# Design review: an antibody Fv against a PepSY domain-containing protein

The target was a PepSY domain-containing protein from Pseudomonadota.

Target sequence: MKPILASLTLAFLAAAATQPAHADRMRCAPVPAGQWMAIEKVIAKAEALGYTVRETKKDDGCWKVKGFDRNGAKVSIYLDPASGEIVR

Starting Fv, numbered sequentially along each chain: VH: QVQLVQSGAEVKKPGASVKVSCKAFGYTFIYNEIHWVRQAPGQGLEWVGWILPGSGRANYAQKFQGRVTMTRDTSISTAYMELSRLRSDDTAVYYCARNGDDDWWLPIWGQGTMVTVSS VL: DIQMTQSPSSVSASVGDRVTIACRASESISKDLNWYQQRPGKAPQLLIYAASNLQSGVPSRFSGSGSGTDFTLTINSLQPEDFATYYCQQDYTDHSTFGGGTKLEIK

Modelled complex:
């Protein structure tokens, strides 16, 4: 009788093999160039959240916004290029 | 290579306005802030304000509120500083400067524009 | 706005000397202090950023230190090209300010 151990071992190896692919992902999900939110709109969204924006550029598949938060502290935040939502 | 090239010297009378230009080369103009800094003859550097070309949003030193306007034309990668109701103590060299990428400090400066206000 | 006070306003020194220039902020600015060199008739050039970091291409005889309110720029062995005016600048807030400058002259 073949035991169930071989099936459990393969399941653990498969789960371990998926972690390296996750580490290669950009911070933001891929968005086609024509579907990126315009820079003016992404700056406006950051300002509506209380940020003073000093630099905005494409970085790591995101809009990267650099500036000051509402407490006056220096920050960099990443926004999803399609939705403009903050990405951790 | 990143470069800022400013408009030529200006001579103005008291009460007039002046508009200095700063044309950007070698980078994506709408990404980085542009600062304006002036220096009266024999005096130190004085921060005037900054503009973010991507939004057109500007922030001015309190001393210049109500007299300075910073604008840009993204189609020609050019920033502008306009100073109104000029007086003799506005005589200065006006510099534009850009931050380094991901930086807060100013490694990139224009050549300066001399503005002379005299009667 | 944050006031930046430089001292001294001028220094006379000789080639080979060690010179220290001070900059004091009216309130804490953490390490958000930059130093610029300006030669007569030229635009300022960044020397040191974030209190102590040398800009690319700046000779190692330049160094910066400090945090909070008190900062120094040190030139360890003056060269002829170092005779210029030096400015500190805070970028801690969105309303930047410069110090009044320190003119370094040949003795």
């Amino acid at each position: 009788m073949k035991p169930i151990l071989a099936s459990l071992t393969l399941a653990f190896l498969a789960a371990a093999a998926t972690q390296p692919a996750h580490a290669d992902r950009m911070r933001c999900a891929p968005v086609p160039a024509g579907q990126w939110m315009a820079i003016e709109k992404v700056i406006a969204k950051a300002e509506a959240l209380g940020y003073t924006v000093r630099e905005t550029k494409k970085d790591d598949g995101c809009w990267k916004v650099k500036g000051f938060d509402r407490n006056g502290a220096k920050v960099s935040i990443y926004l999803d290029p399609a939705s403009g939502e903050i990405v951790r | 290579q990143v470069q800022l090239v400013q408009s030529g010297a200006e001579v103005k009378k008291p009460g007039a306005s002046v508009k200095v230009s700063c044309k950007a080369f070698g980078y994506t103009f709408i990404y980085n802030e542009i600062h304006w800094v002036r220096q009266a003859p024999g005096q130190g550097l004085e921060w005037v304000g900054w503009i973010l070309p991507g939004s057109g949003r500007a922030n001015y030193a309190q001393k210049f509120q109500g007299r300075v306007t910073m604008t840009r034309d993204t189609s020609i990668s050019t920033a502008y500083m306009e100073l109104s109701r000029l007086r003799s103590d506005d005589t200065a060299v006006y510099y534009c400067a850009r931050n380094g990428d991901d930086d807060w400090w100013l490694p990139i400066w224009g050549q300066g524009t001399m503005v002379t206000v005299s009667s | 706005d944050i006031q930046m006070t430089q001292s001294p306003s001028s220094v006379s020194a000789s080639v080979g000397d060690r010179v220290t220039i001070a900059c004091r902020a009216s309130e804490s600015i953490s390490k958000d202090l930059n130093w610029y060199q300006q030669r007569p008739g030229k635009a300022p050039q960044l020397l040191i950023y974030a209190a102590s970091n040398l800009q690319s291409g700046v000779p190692s005889r330049f160094s910066g230190s400090g945090s909070g309110t008190d900062f120094t720029l040190t030139i360890n062995s003056l060269q002829p090209e170092d005779f210029a005016t030096y400015y500190c600048q805070q970028d801690y807030t969105d309303h930047s300010t410069f110090g009044g400058g320190t003119k370094l002259e040949i003795k």

None of these binders was made or assayed; all structures and binding effects are predictions.

## The loops beside target Glu55

The first candidate carried heavy D102E. Asp102, in CDR-H3, formed a salt bridge with target Lys64 and backbone hydrogen bonds to Glu55 and Lys66, while sitting near Glu55's negative charge. The predicted loss was large. No reliable binding pose emerged, so the cost of the longer side chain went unexplained, and the starting Fv remained the working design.

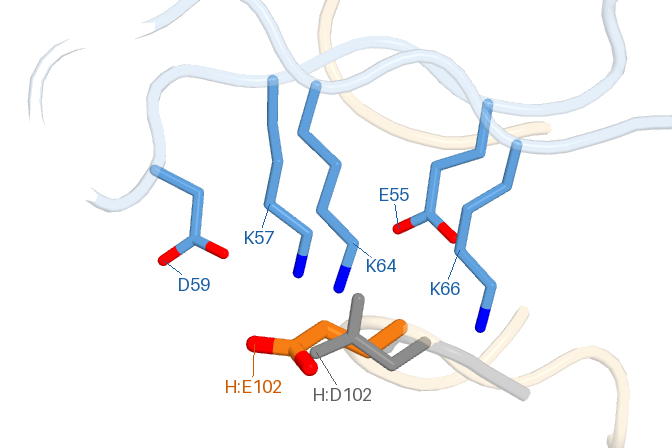
Heavy D102E near target Glu55, Lys64 and Lys66, with the old side chain gray, the new one orange and target residues blue. Only one of the repeated predictions is pictured each time, with dashes for its possible hydrogen bonds; the text goes by what most predictions agree on, which may be fewer bonds.

Heavy N32I replaced a CDR-H1 asparagine that hydrogen-bonded to target Glu55. The change was predicted to improve binding and was kept. Ile32 packed against Glu55, while heavy Asp102 lost its backbone bond to target Lys66. Covering the glutamate's hydrocarbon stem may have been worth more than bonding to its tip.

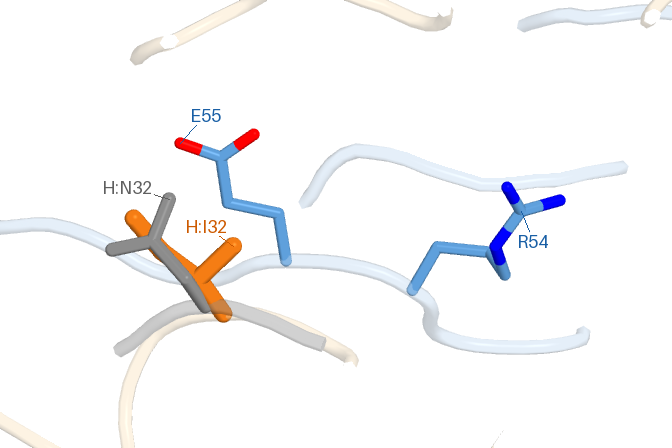
Heavy N32I beside target Arg54 and Glu55.

## Around target Arg54, Phe68 and Lys74

Next came heavy W50E, at a CDR-H2 tryptophan resting on target Thr52 and Arg54. The predicted effect was negative, and Trp50 stayed. Glu50 still touched Arg54 and added a salt bridge to it, but lost Thr52. Another charge pair apparently could not replace the broad ring.

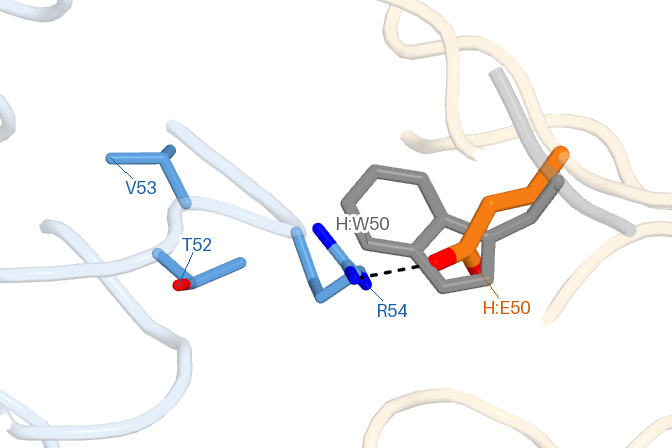
Heavy W50E with target Thr52, Val53 and Arg54.

Light T93I altered a CDR-L3 threonine that only grazed target Arg54 and Phe68. Predicted binding was essentially unchanged, and the change was dropped. Light Asp94 gained a salt bridge to target Arg54, but Ile93 merely brushed Phe68, probably too lightly for its hydrophobicity to matter.

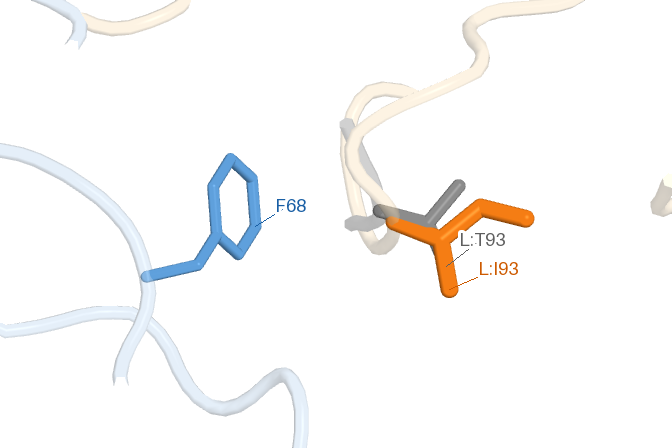
Light T93I next to target Phe68.

The following candidate combined heavy D102S/light D91S. These aspartates formed salt bridges with target Lys64 and Lys74, and backbone bonds to Glu55 and Lys74, respectively. The pair was predicted to impair binding severely and was discarded. The complex could not be modelled with confidence. Removing a charge partner of Lys74 may have contributed, though neither change was isolated.

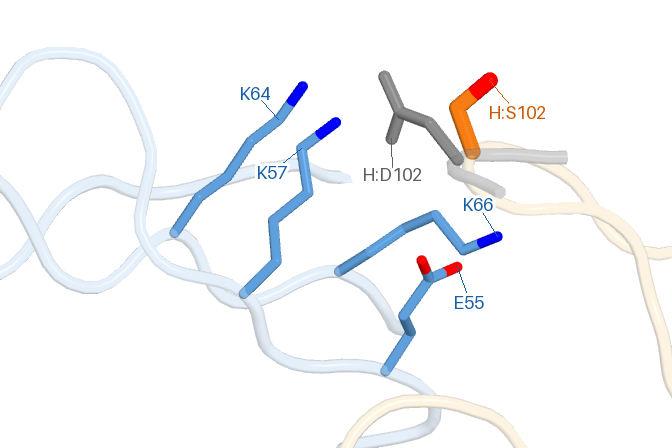
Heavy D102S laid onto the earlier design's pose, near target Glu55, Lys64 and Lys66.

## The heavy chain on the target's helix and strands

Heavy Y31S/L52F involved two loops. Tyr31 lay against target Ile39, Thr56, Lys57 and Trp63, and Leu52 against Ile43, Val53 and Arg54. The result was a predicted gain, and both changes entered the working design. Ser31 gave up the tyrosine's packing but kept its backbone bond to target Thr56, while Phe52 extended the leucine's contacts to Glu55.

Nearby, heavy Ser55 traded packing on target Ile43 for a hydrogen bond to Glu47, heavy Arg57 traded its Glu47 salt bridge for packing on Thr52, and heavy Ile30 reached target Glu40. The phenyl ring may have filled the space between helix and strand better, but neither change could be credited alone.

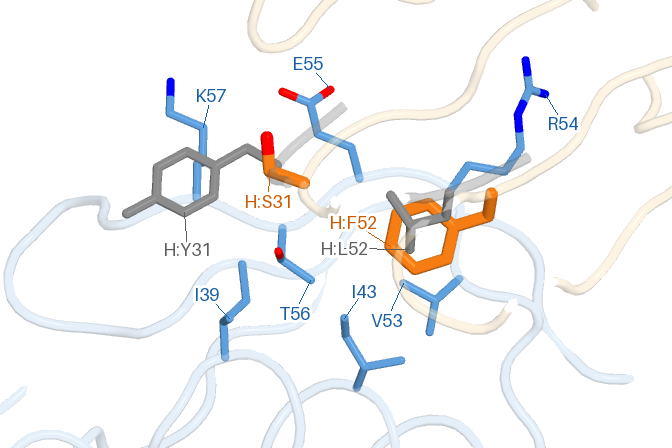
Heavy Y31S/L52F with target Ile39, Ile43 and Val53 through Lys57.

Heavy D102W replaced the aspartate that bridged to target Lys64 and now touched Lys57, close to the like charges of Glu55 and Asp59. It was predicted to boost binding and was adopted. Trp102 retained the backbone bonds to target Glu55 and Lys66 and spread across Glu55, Thr56, Lys57, Lys64, Val65 and Lys66. Long lysine side chains offer a ring plenty of hydrocarbon, and that packing, with less repulsion, probably outweighed the lost salt bridge.

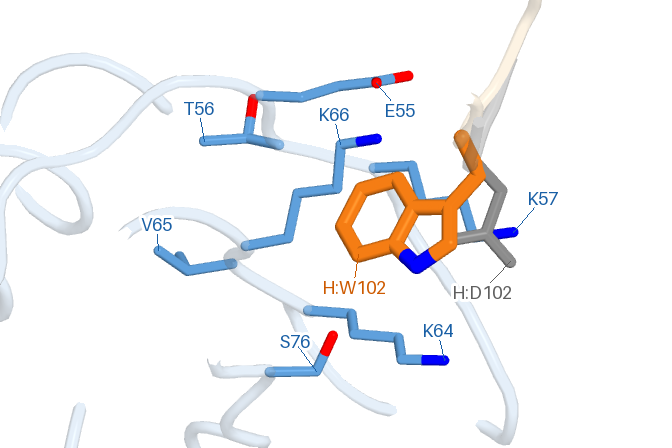
Heavy D102W with target Glu55 through Lys57 and Lys64 through Lys66.

Heavy F52W enlarged the ring lying on target Ile43, Val53, Arg54 and Glu55. The predicted effect was strongly negative, so Phe52 remained. The indole may have been too bulky, although there was no dependable pose to confirm this.

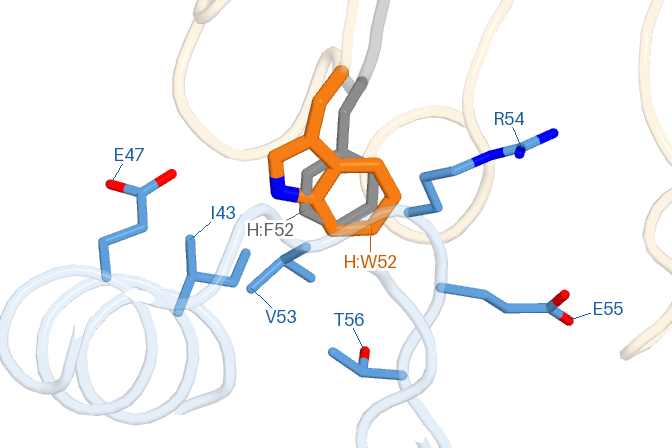
Heavy F52W near target Ile43, Glu47 and Val53 through Thr56.

## Heavy position 33 and its surroundings

In heavy I32R/E33D, the outgoing isoleucine touched target Glu55, and the glutamate held Arg54 through packing, a salt bridge and a backbone-to-backbone hydrogen bond. A large predicted loss ruled the pair out. Arg32 formed a salt bridge with target Glu55 and Asp33 kept the one with Arg54, but the backbone bond disappeared, as did heavy Phe52's contact with Glu55. The new charge pair may have come at the cost of backbone alignment.

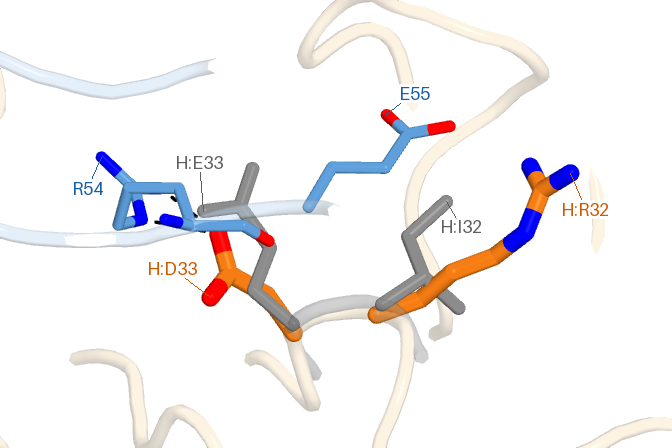
Heavy I32R/E33D beside target Arg54 and Glu55.

Heavy E33W/S55W replaced that same partner of target Arg54, along with the serine bonded to target Glu47. It was predicted to diminish binding greatly and was not kept. Trp33 contacted target Val53, Arg54 and Phe68, keeping the backbone bond without the salt bridge, and Trp55 lay on Ile43, Ala44 and Glu47. The pose shifted, and heavy Trp50, Phe52 and Asp103 lost contacts, suggesting that the added bulk displaced the loops.

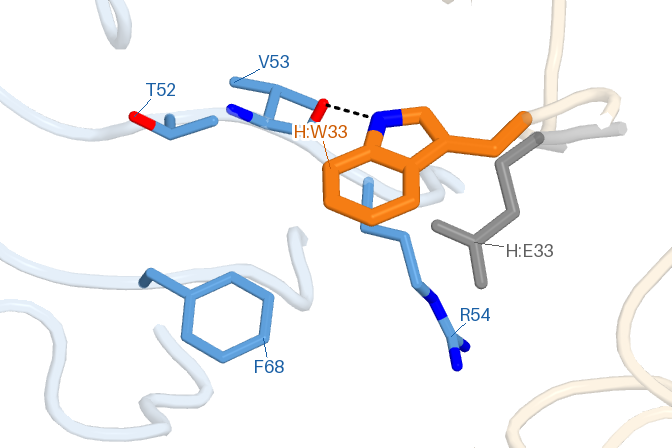
Heavy E33W with target Thr52, Val53, Arg54 and Phe68.

Heavy I32H/E33D returned to the residues facing target Glu55 and Arg54. This candidate was predicted to impair binding, and the working design stood. His32 packed against target Glu55, and both it and heavy Asn99 hydrogen-bonded to that residue. Asp33 kept the backbone bond and salt bridge to target Arg54 but no longer packed against it. The shorter acid was a plausible cause, though it was never tried alone.

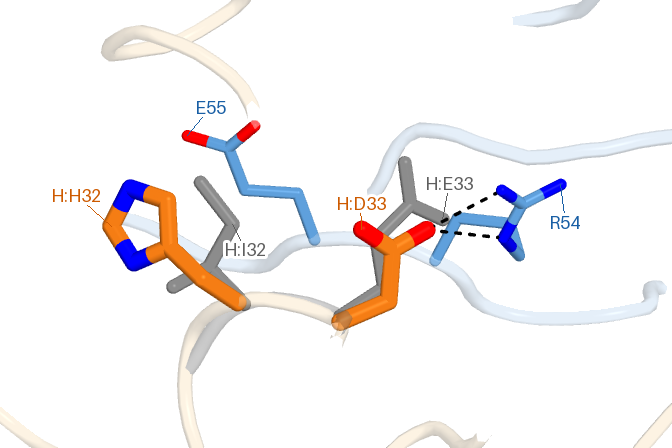
Heavy I32H/E33D beside target Arg54 and Glu55.

## The aromatic contacts and the rim

Heavy W104Y changed the CDR-H3 ring nestled among target Arg54, Lys66, Gly67, Phe68 and Lys74. The predicted loss was large, and Trp104 was retained. Tyr104 hydrogen-bonded to the Gly67 backbone but no longer packed against Gly67 or Arg54. The site seemed to need the indole's full breadth.

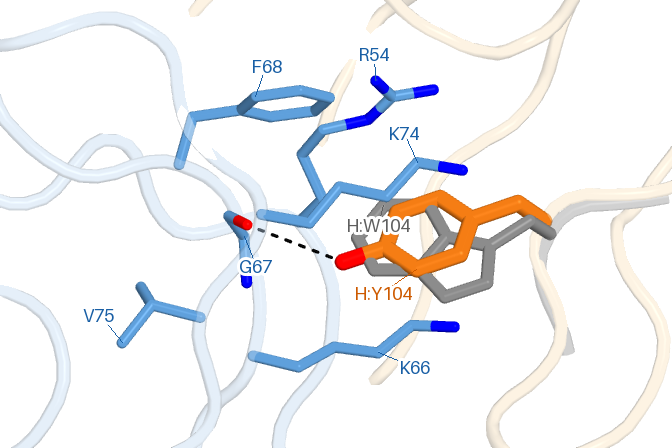
Heavy W104Y among target Arg54, Lys66, Gly67, Phe68 and Lys74.

Heavy F52Y added a hydroxyl to the ring contacting target Ile43 and Val53 through Glu55. It was predicted to diminish binding and was set aside. Tyr52 preserved those contacts and added a hydrogen bond to target Thr56, so the contacts alone did not explain the loss. Stripping water from the hydroxyl may have cost more than the bond returned.

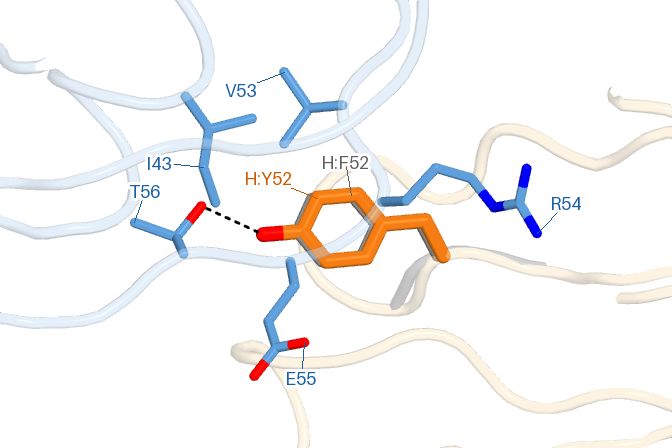
Heavy F52Y with target Ile43 and Val53 through Thr56.

Light T93R revisited the threonine skimming target Phe68. The predicted effect was neutral, and Thr93 stayed. Arg93 made only glancing contact with target Phe68, Asn71 and Gly72, while light Asp94 again bridged to target Arg54. The position appeared to be peripheral.

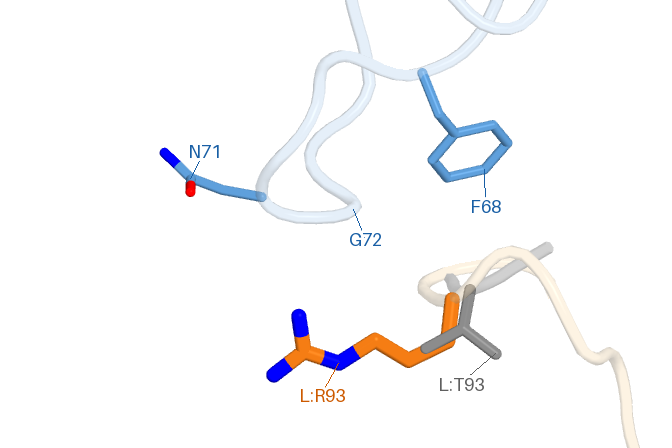
Light T93R near target Phe68, Asn71 and Gly72.

Heavy F52Y/W102D altered the ring beside target Ile43 and the tryptophan spanning target Lys57, Lys64 and Lys66. It gave a predicted loss and was not carried forward. Tyr52 hydrogen-bonded to target Thr56. Asp102 formed salt bridges with target Lys57 and Lys64, but surrendered the broad packing and put a negative charge back near Glu55. Given the earlier single changes, both probably contributed.

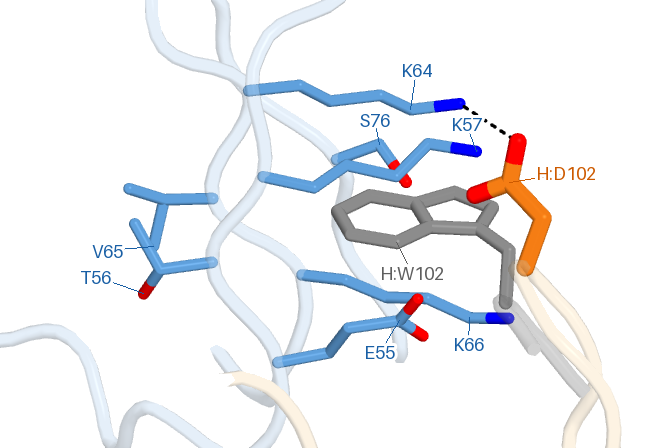
Heavy W102D with target Glu55, Lys57, Lys64 and Lys66.

Heavy I30L/light D32S replaced an isoleucine touching target Ile39 and an aspartate paired with target Lys74. Predicted binding held about level, and neither change was adopted. Leu30 still packed against Ile39, whereas Ser32 scarcely reached Lys74. That salt bridge seemed dispensable, perhaps because light Asp91 still paired with the lysine.

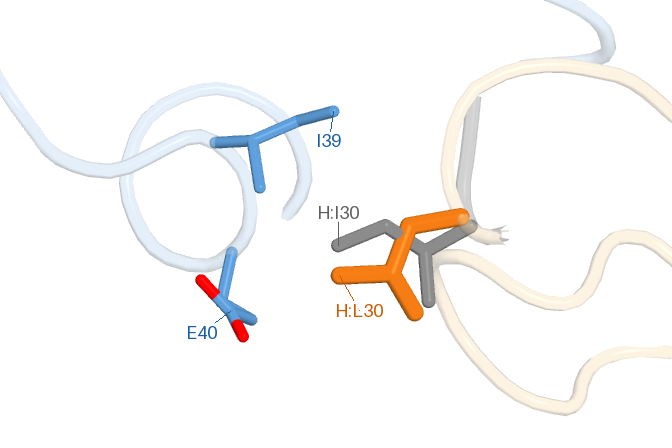
Heavy I30L beside target Ile39 and Glu40.

Heavy S31Y/light D94N changed the serine whose backbone bonded to target Thr56 and the aspartate resting on target Phe68. No appreciable difference was predicted, leaving the working design in place. Tyr31 kept the backbone bond and regained target Ile39 and Trp63, while Asn94 stayed on Phe68 and hydrogen-bonded to Arg54. Unless the changes offset each other, the backbone at heavy position 31 likely mattered more than its side chain.

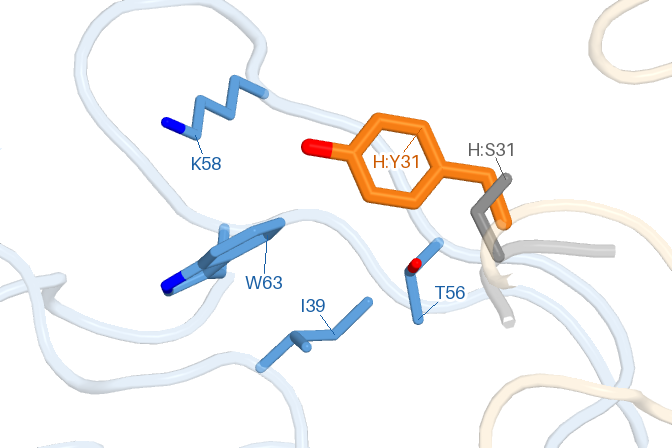
Heavy S31Y with target Ile39, Thr56 and Trp63.

## The interface as a whole

The best design carried heavy Y31S/N32I/L52F/D102W, with a confidently modelled interface and a large predicted gain over the start.

Final sequence: VH: QVQLVQSGAEVKKPGASVKVSCKAFGYTFISIEIHWVRQAPGQGLEWVGWIFPGSGRANYAQKFQGRVTMTRDTSISTAYMELSRLRSDDTAVYYCARNGDWDWWLPIWGQGTMVTVSS VL: DIQMTQSPSSVSASVGDRVTIACRASESISKDLNWYQQRPGKAPQLLIYAASNLQSGVPSRFSGSGSGTDFTLTINSLQPEDFATYYCQQDYTDHSTFGGGTKLEIK

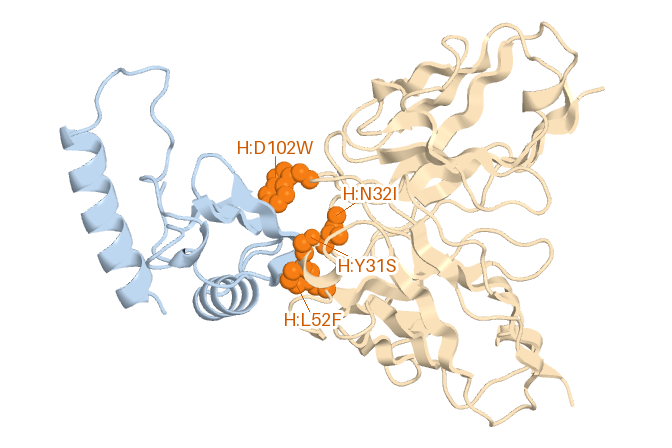
The final complex, with the target pale blue, the binder pale orange and side chains that differ from the start as orange spheres.

The predictions favored a binder that hydrogen-bonded to the target's Arg54 to Thr56 strand through its backbone and covered the stems of charged residues with nonpolar side chains. On the heavy chain, that meant tryptophans at 102 and 104 over the lysine-rich surface, Trp50 on target Thr52 and Arg54, Ile32 on target Glu55, and Phe52 between helix and strand. They also supported keeping heavy Glu33 against target Arg54 and light Asp91 against target Lys74, although that evidence came only from paired changes. Heavy positions 30 and 31 and light positions 32, 93 and 94 appeared tolerant.

The predictions disfavored an acid at heavy 50 or 102, tyrosine at heavy 104, and either a hydroxyl or a larger ring at heavy 52. Giving up broad aromatic packing for another hydrogen bond or salt bridge was repeatedly predicted to weaken binding.